# Mutations in a nanobody designed against a Bacillales N-acetyltransferase domain-containing protein

Target, an N-acetyltransferase domain-containing protein from Bacillales: MIIEINNKNKSEAEQILEIQIPSYKVEAELIQFDRIPRLFDTIQDLQECDETFYGYYVEGNLAGFISYMSMDESINICRMVVHPDHFNKGIASALLNHVLTTQKHAKSFIVQTGTANQPAVNLYEKHGFIEHKQDEIAEGIFLTQLIKYSN

Starting nanobody, numbered sequentially rather than by an antibody scheme: QVQLQESGGGLVQAGGSLRLSCAASGSISSAYALGWYRQAPGKEREFVAGILRPGVTFYADSVKGRFTISRDNAKNTVYLQMNSLKPEDTAVYYCAVALRYSSSYSAYLPSAYDYWGQGTQVTVSS

Folding the sequences together gives this model.
């Protein structure tokens, strides 16, 4: 079940962090880069951010979430998080589809992920995202930006 | 809305030190990230150092161990202490402020920064 999260509520922000940290640790291992900024978020950072959050719940527990923000005519996907215990259950696809279908009036959808995070790149490509550019953020460490244009 | 002014650049011998300052016209205590970038002639602007609101710092591999970013919220100022300078550090140095993040890696990306300073020249002679 996909439900909007009230990230300004302390208890809900704590639930976000509880799954965000393990998820980004997996990405850090995949890309061999351990200074991903989201690993250092605080409760205050979550409560004060301007992102919109949707959570996927399994038996009343938060299993994953997606966040986005509107930037001009585009939707920027800010976070895609699934707890490692819930990998390979279609949760990321369901969350992504929720944003894509509820925000159809956006001209494009933009996301960035570590280039070496192949599972994430594959997920976005399966949903019609196309690689747009890469940026080197550290020696040998690249980010891939992917864009999906609305039809 | 936020205006940034760098200072402290100049000419220095290799092995020397400089401290750059960036004064902001408004409070930076609520900014999600503060950063330093540099641009050598004919090259793209590149990340040098960043500091997040909780105080966590990030550095480009080429400057790690030699440069230190810091902030003083009471003075609305961000600093870059540059030690053991090399000729390859010669560039225009820019400070930048990100009021919010748009991705998990925003601190590393120049497109994520909302306000930029005018730049200060650092020249390291051999």
């Amino acid at each position: 079940m996909i439900i909007e999260i009230n990230n300004k509520n302390k208890s809900e922000a704590e639930q976000i962090l509880e799954i965000q940290i393990p998820s980004y640790k997996v990405e850090a291992e995949l890309i061999q880069f351990d200074r991903i900024p989201r690993l250092f978020d605080t409760i205050q950072d979550l409560q004060e951010c301007d992102e919109t959050f949707y959570g996927y719940y399994v038996e009343g527990n938060l299993a994953g979430f997606i966040s986005y923000m509107s930037m001009d005519e585009s939707i920027n996907i800010c976070r895609m998080v699934v707890h490692p215990d819930h990998f390979n259950k279609g949760i990321a696809s369901a969350l992504l589809n929720h944003v894509l279908t509820t925000q159809k009036h956006a001209k494009s959808f933009i996301v960035q992920t570590g280039t070496a995070n192949q599972p994430a790149v594959n997920l976005y490509e399966k949903h019609g995202f196309i690689e747009h550019k890469q940026d080197e953020i550290a020696e040998g460490i690249f980010l891939t930006q992917l864009i999906k244009y609305s039809n | 809305q936020v205006q940034l002014q760098e200072s402290g650049g100049g000419l220095v011998q290799a092995g020397g030190s400089l401290r750059l300052s960036c004064a902001a016209s408004g409070s930076i205590s609520s900014a999600y990230a503060l950063g330093w970038y540099r641009q050598a002639p004919g090259k793209e602007r590149e990340f040098v150092a960043g500091i997040l609101r909780p105080g966590v710092t990030f550095y480009a591999d080429s400057v790690k161990g030699r440069f230190t970013i810091s902030r003083d919220n009471a003075k609305n100022t961000v600093y870059l202490q540059m030690n053991s300078l090399k000729p390859e550090d010669t560039a225009v140095y820019y400070c930048a402020v990100a009021l919010r993040y748009s991705s998990s890696y925003s601190a590393y990306l120049p497109s994520a920064y909302d306000y930029w300073g005018q730049g200060t020249q650092v020249t390291v002679s051999s």

All structures and outcomes below are predictions, and none rests on a measurement.

Design 1. F58→R/S102→H/Y105→L altered CDR2 and CDR3. F58 had rested on target R35, P37 and F40, and the S102 backbone had hydrogen-bonded to target N76. Y105 had bonded to target E27 in a largely nonpolar pocket formed with I31, I36, T113, I137 and L143. The combination was predicted to be tolerated, leaving the starting nanobody as the current lead. R58 found no stable partner, H102 added packing on target M71 and N76, and L105 kept part of the pocket. Gains and losses may have cancelled.

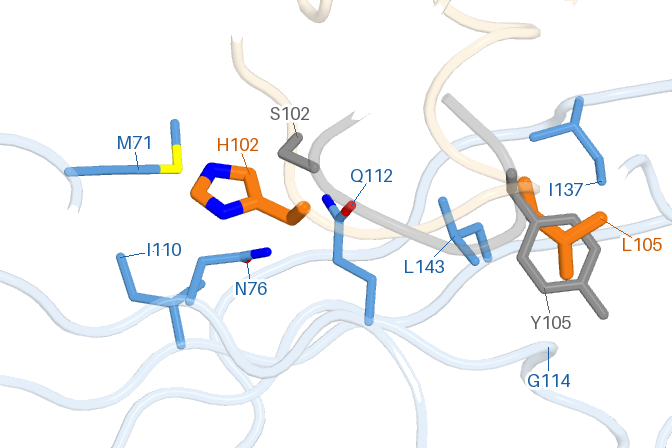
Y105→L and S102→H near target M71, N76, I137 and L143, with old side chains gray, new ones orange and target residues blue. Here and below, any dashes link polar atoms that lie close in one sampled model; the text follows the consensus of the predictions, so the two can differ.

Design 2. S104→A removed a CDR3 hydroxyl where serine had hydrogen-bonded to target Y24 and the C78 backbone. Affinity was expected to stay about the same, and the mutation was not kept. Alanine lay against target Y24 and R38, so packing may have compensated for the missing bonds.

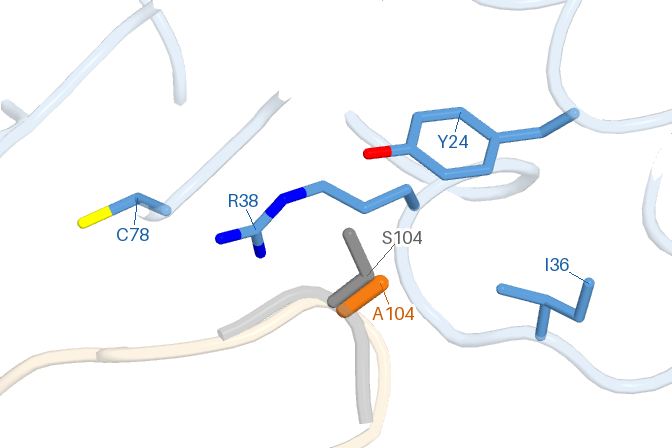
S104→A with target Y24, I36, R38 and C78.

Design 3. Y101→M replaced a CDR3 ring that had leaned on target R38. This was predicted to be advantageous, and the design became the current lead. M101 touched target P37 and hydrogen-bonded to R38 through its backbone. The slimmer, flexible side chain probably let the loop settle more closely.

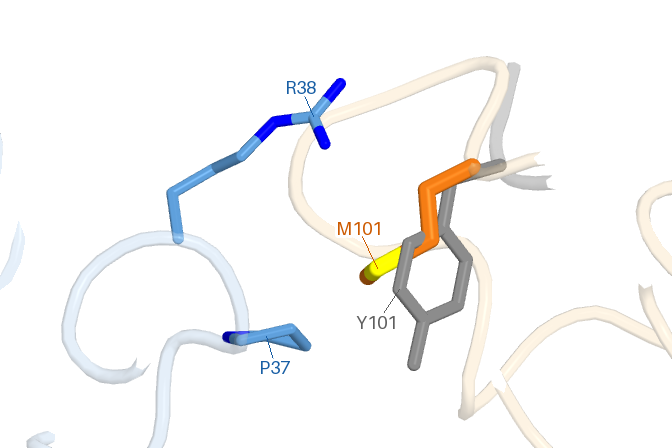
Y101→M with target P37 and R38.

Design 4. S102→D placed an acid where the binder backbone bonded to target N76. It was expected to reduce affinity and was dropped. D102 kept the bond and added packing on the same residue, so the contacts did not explain the loss. Partial burial of the charge was one possible cause.

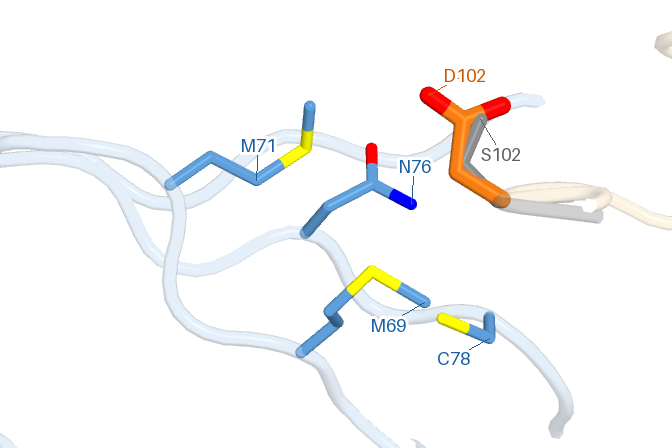
S102→D with target M69, M71, N76 and C78.

Design 5. Y32→K/Y105→G/L109→F changed the pocket tyrosine together with Y32 in CDR1, which had contacted target D45 and C49, and L109 in CDR3, which had touched target D135 and L143. The set was predicted to be severely damaging and was discarded. No reliable binding pose emerged. Glycine would leave the pocket empty, a plausible cause that could not be separated from the other mutations.

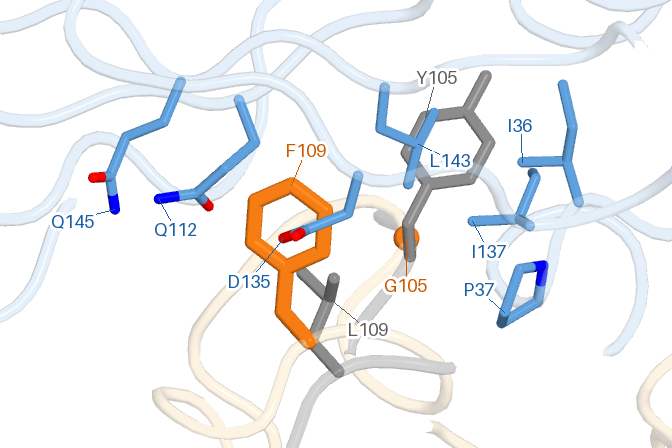
Y105→G and L109→F with target I36, D135, I137 and L143.

Design 6. In R53→W/S102→N/Y108→F, the original R53 of CDR2 had formed a salt bridge with target E48, and S102 had bonded to target N76. Y108 of CDR3 had sat against target F33, P37 and I137 while bonding to the R35 backbone. A large reduction in affinity was expected, so the current lead stood. The nanobody could not be placed with confidence. Loss of the arginine charge or the tyrosine hydroxyl may have contributed.

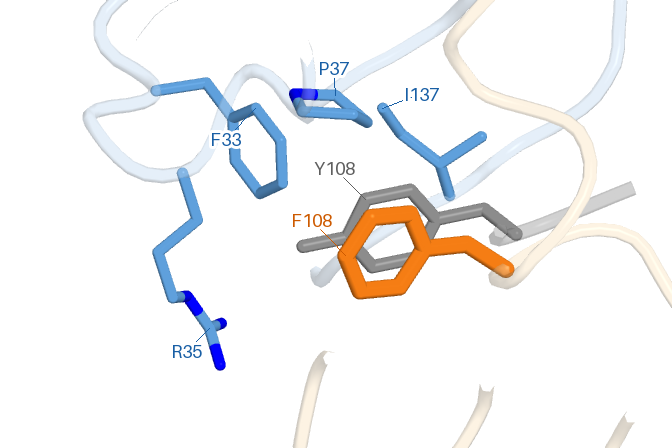
Y108→F with target F33, R35, P37 and I137.

Design 7. Y32→R/S102→R/Y108→R put arginines at sites that had contacted target D45 and C49, N76, and the surface around P37, respectively. The design was predicted to be highly damaging and was set aside. R32 paired with target D41 and D45 but approached the like-charged R38. R102 had no steady partner, R108 contacted only target I137, and the pose shifted. The new salt bridges apparently could not offset repulsion and lost aromatic packing.

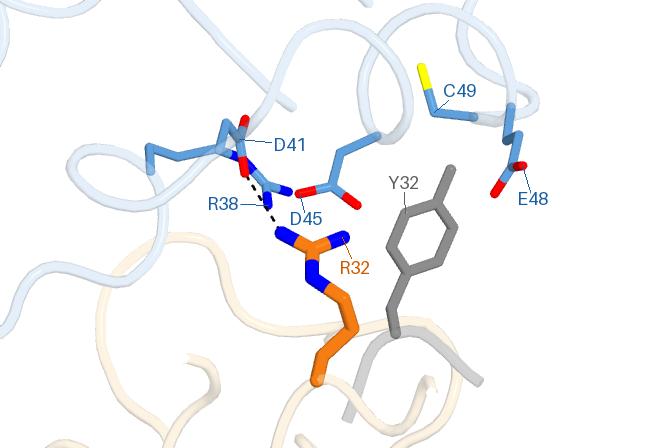
Y32→R with target R38, D41, D45 and C49.

Design 8. S103→E lengthened and charged a CDR3 residue that had hydrogen-bonded to target Q112. Reduced affinity was expected relative to the current lead, which was retained. Glutamate still touched target Q112 but lost the bond, and binder M101 lost its hold on target P37 and R38. The longer acid seemed to disturb its neighbors in the loop.

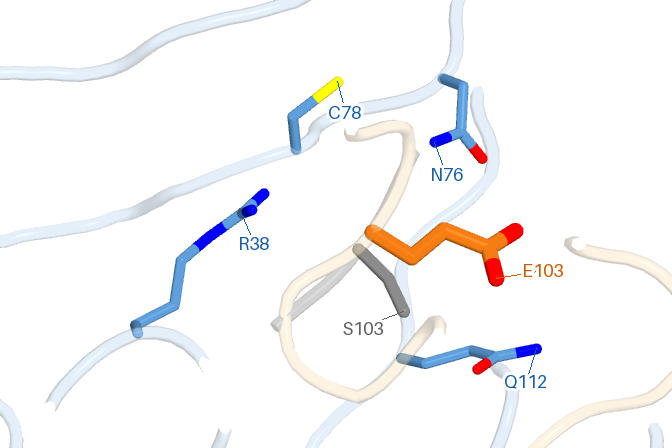
S103→E with target R38, N76, C78 and Q112.

Design 9. Y32→F took the hydroxyl from a ring that had packed against target D45 and C49 and bonded to their backbones. The mutation was expected to enhance affinity and joined M101 in the current lead. F32 kept the packing and also reached target E48, suggesting that the ring's fit mattered more than the hydroxyl. CDR3 contacts changed too, with S103 gaining a backbone bond to target R38 and S102 losing its bond to target N76.

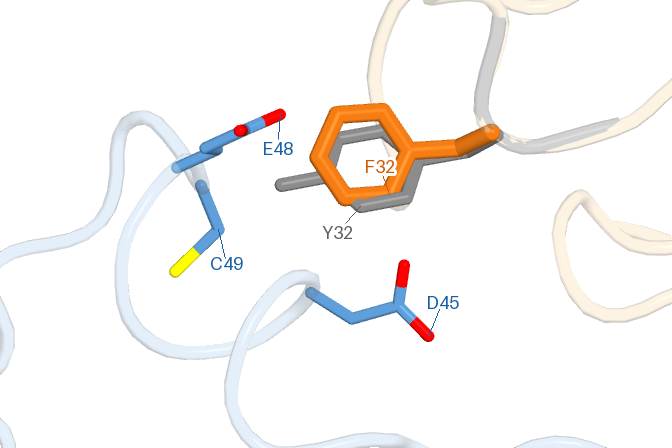
Y32→F with target D45, E48 and C49.

Design 10. P54→N/S104→A/Y105→F replaced a CDR2 proline lying on target T42 and removed hydroxyls from S104, bonded to target Y24 and C78, and Y105, bonded to target E27. Together they were predicted to be tolerated, and the current lead was unchanged. N54 bonded to target D45 and the F40 backbone, while A104 and F105 preserved the packing at their sites. Binder L52 lost contact with target P37 and F40, perhaps offsetting the new bonds.

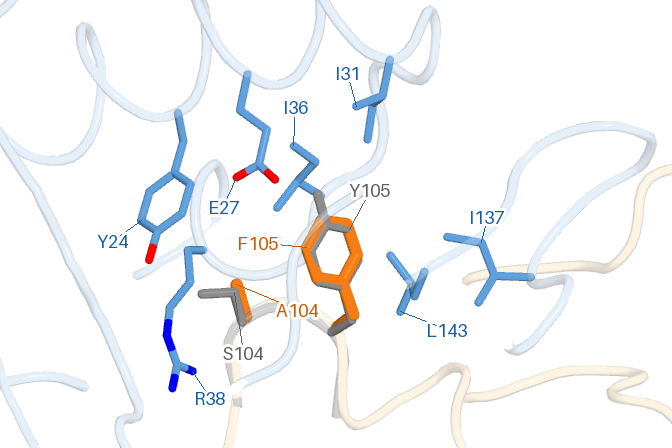
Y105→F and S104→A with target Y24, E27, I31, I36, R38, I137 and L143.

Design 11. S102→P/S104→A/Y105→F combined the same hydroxyl removals with proline in place of a serine that now only grazed the target around M71 and N76. This combination was predicted to be advantageous and was carried forward as the current lead. P102 packed against target M71 and N76, A104 met target Y24 and R38, and F105 filled the pocket. Proline may have both improved packing and stiffened CDR3, although this design alone did not isolate it.

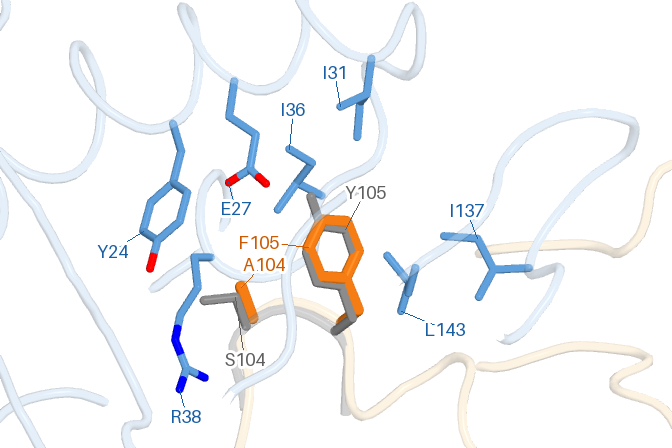
Y105→F and S104→A among target Y24, E27, I31, I36, R38, I137 and L143.

Design 12. F32→K/F58→W/P102→N exchanged the ring on target D45, E48 and C49, the ring on target R35, P37 and F40, and the new proline. Affinity was expected to fall sharply, and none was kept. K32 merely brushed target E48, W58 lost target F40, and N102 still contacted target M71 and N76. Binder L52 also lost its packing and R53 its bridge to target E48, suggesting a general loosening around CDR1 and CDR2.

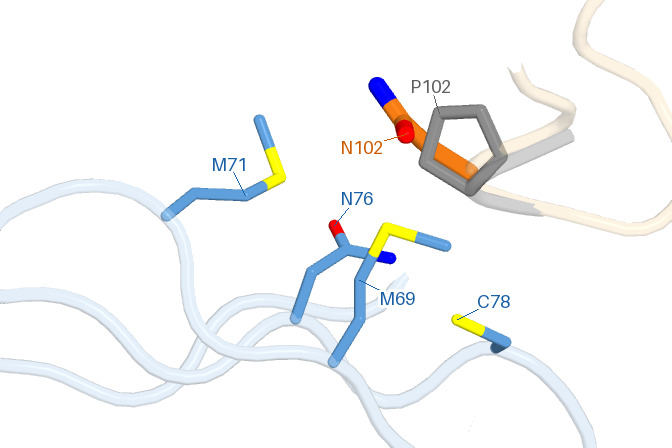
P102→N with target M69, M71, N76 and C78.

Design 13. R53→I/F105→N/L109→Q affected the salt bridges to target D45 and E48, the pocket ring, and the leucine on target D135 and L143. Predicted to be severely damaging, it did not displace the current lead. The pose was too uncertain to assign contacts. Removing a complementary charge while placing amides against largely nonpolar surfaces was a likely explanation.

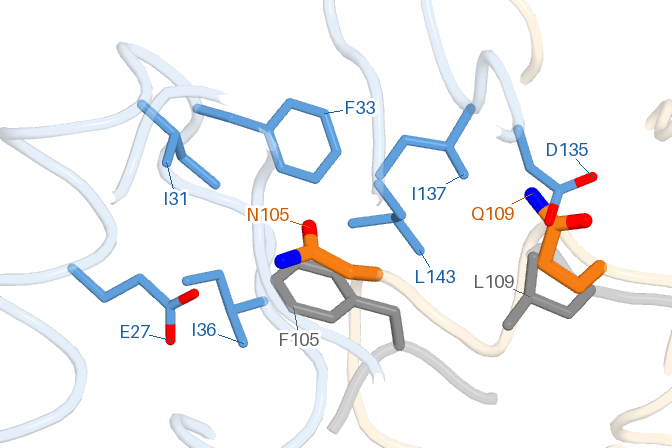
F105→N and L109→Q laid onto the earlier design's pose, with target E27, I31, I36, D135, I137 and L143.

Design 14. F32→L/F58→Y/S103→R changed the rings beside target C49 and F40, respectively, and the serine bonded to target Q112. It was expected to reduce affinity greatly and was abandoned. In a shifted pose, L32 only skimmed target M69, Y58 retained just target P37, and R103 touched target Q112 without a hydrogen bond. Arginine's bulk or the altered rings could have moved the binder.

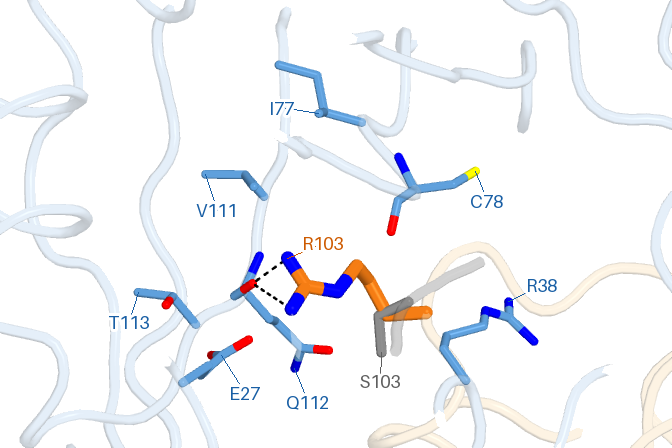
S103→R with target E27, R38, C78 and Q112.

Design 15. S103→D introduced a short acid at the serine bonded to target Q112. The mutation was predicted to be damaging and was not adopted. D103 kept that bond and added a backbone bond to target R38, so its contacts offered no explanation. Taken with design 8, the result suggested that negative charge was unfavorable here.

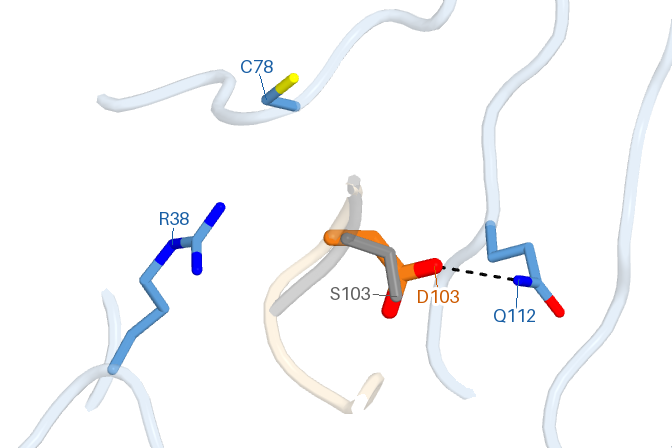
S103→D with target R38, C78 and Q112.

Design 16. S103→N presented a neutral amide to the same partner, target Q112. It was predicted to be tolerated, and serine stayed in the current lead. N103 both bonded to and packed against that glutamine. Because asparagine and aspartate are similar in size, the comparison pointed to charge as the problem in design 15.

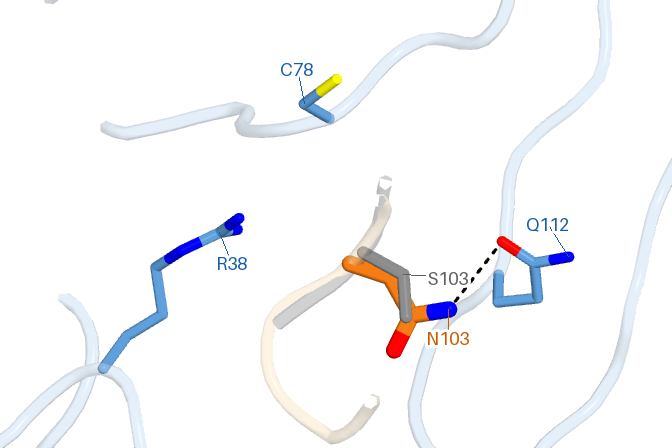
S103→N with target R38, C78 and Q112.

Design 17. P54→N alone replaced the proline resting on target T42. Little change in affinity was expected, and proline was retained. N54 again bonded to target D45 and the F40 backbone, while binder F32 and L52 lost packing, apparently an even trade. This design matched the current lead yet differed from design 10 only by P102, supporting that proline as the source of the gain in design 11.

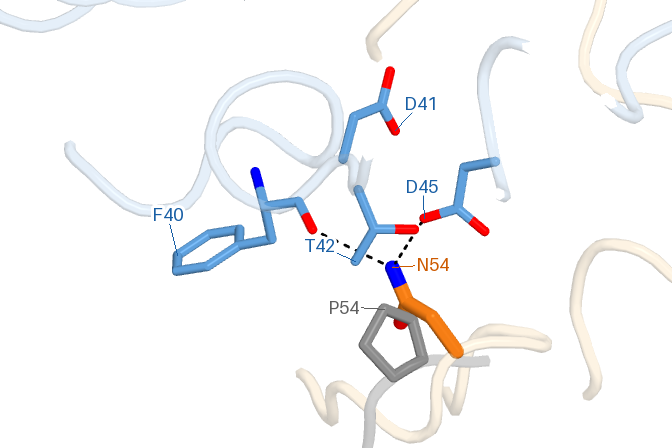
P54→N with target F40, D41, T42 and D45.

Design 18. R53→N/R100→N/F105→I replaced the arginine paired with target D45 and E48, a CDR3 arginine lying on target M69 and M71, and the pocket ring. The set was predicted to be strongly damaging and was rejected. The pose moved: N53 made no salt bridge, N100 kept only target M71, and I105 lost target E27, I31, I36 and T113. Lost charge pairing and poorer pocket filling may both have contributed.

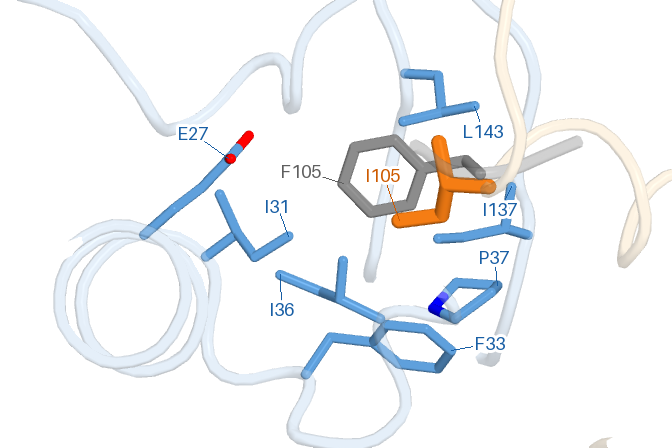
F105→I with target E27, I31, F33, I36, P37, I137 and L143.

The best overall was design 11, which carried Y32→F/Y101→M/S102→P/S104→A/Y105→F. Its interface was modelled with confidence, and its affinity was expected to be greatly enhanced over that of the starting nanobody.

Final sequence: QVQLQESGGGLVQAGGSLRLSCAASGSISSAFALGWYRQAPGKEREFVAGILRPGVTFYADSVKGRFTISRDNAKNTVYLQMNSLKPEDTAVYYCAVALRMPSAFSAYLPSAYDYWGQGTQVTVSS

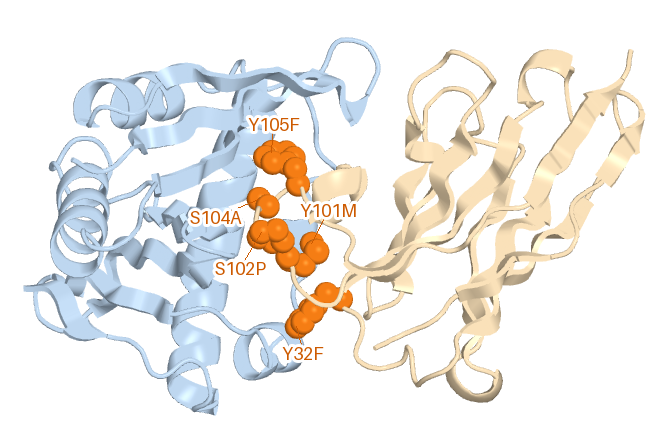
The final complex, with the target pale blue, the binder pale orange and side chains that differ from the start as orange spheres.

The predictions favored an aromatic ring at binder position 105, in the target pocket lined by I31, I36, I137 and L143. Its hydroxyl was dispensable, and leucine was tolerated in one combination. Around it, binder L52, F58 and Y108 covered the target surface near P37, L109 lay on target L143, and R53 paired with target D45 and E48. Phenylalanine was preferred to tyrosine at binder position 32. Within CDR3, the predictions favored methionine at 101, proline at 102, a small neutral hydrogen-bonding residue at 103, and alanine or serine at 104.

The clearest features to avoid were acids at binder positions 102 and 103, each predicted to be damaging alone. Designs that removed R53 or the ring at 32, replaced Y108 or L109, or put glycine, asparagine or isoleucine at 105 were strongly disfavored. Those mutations always came in combinations, so their individual costs remained uncertain.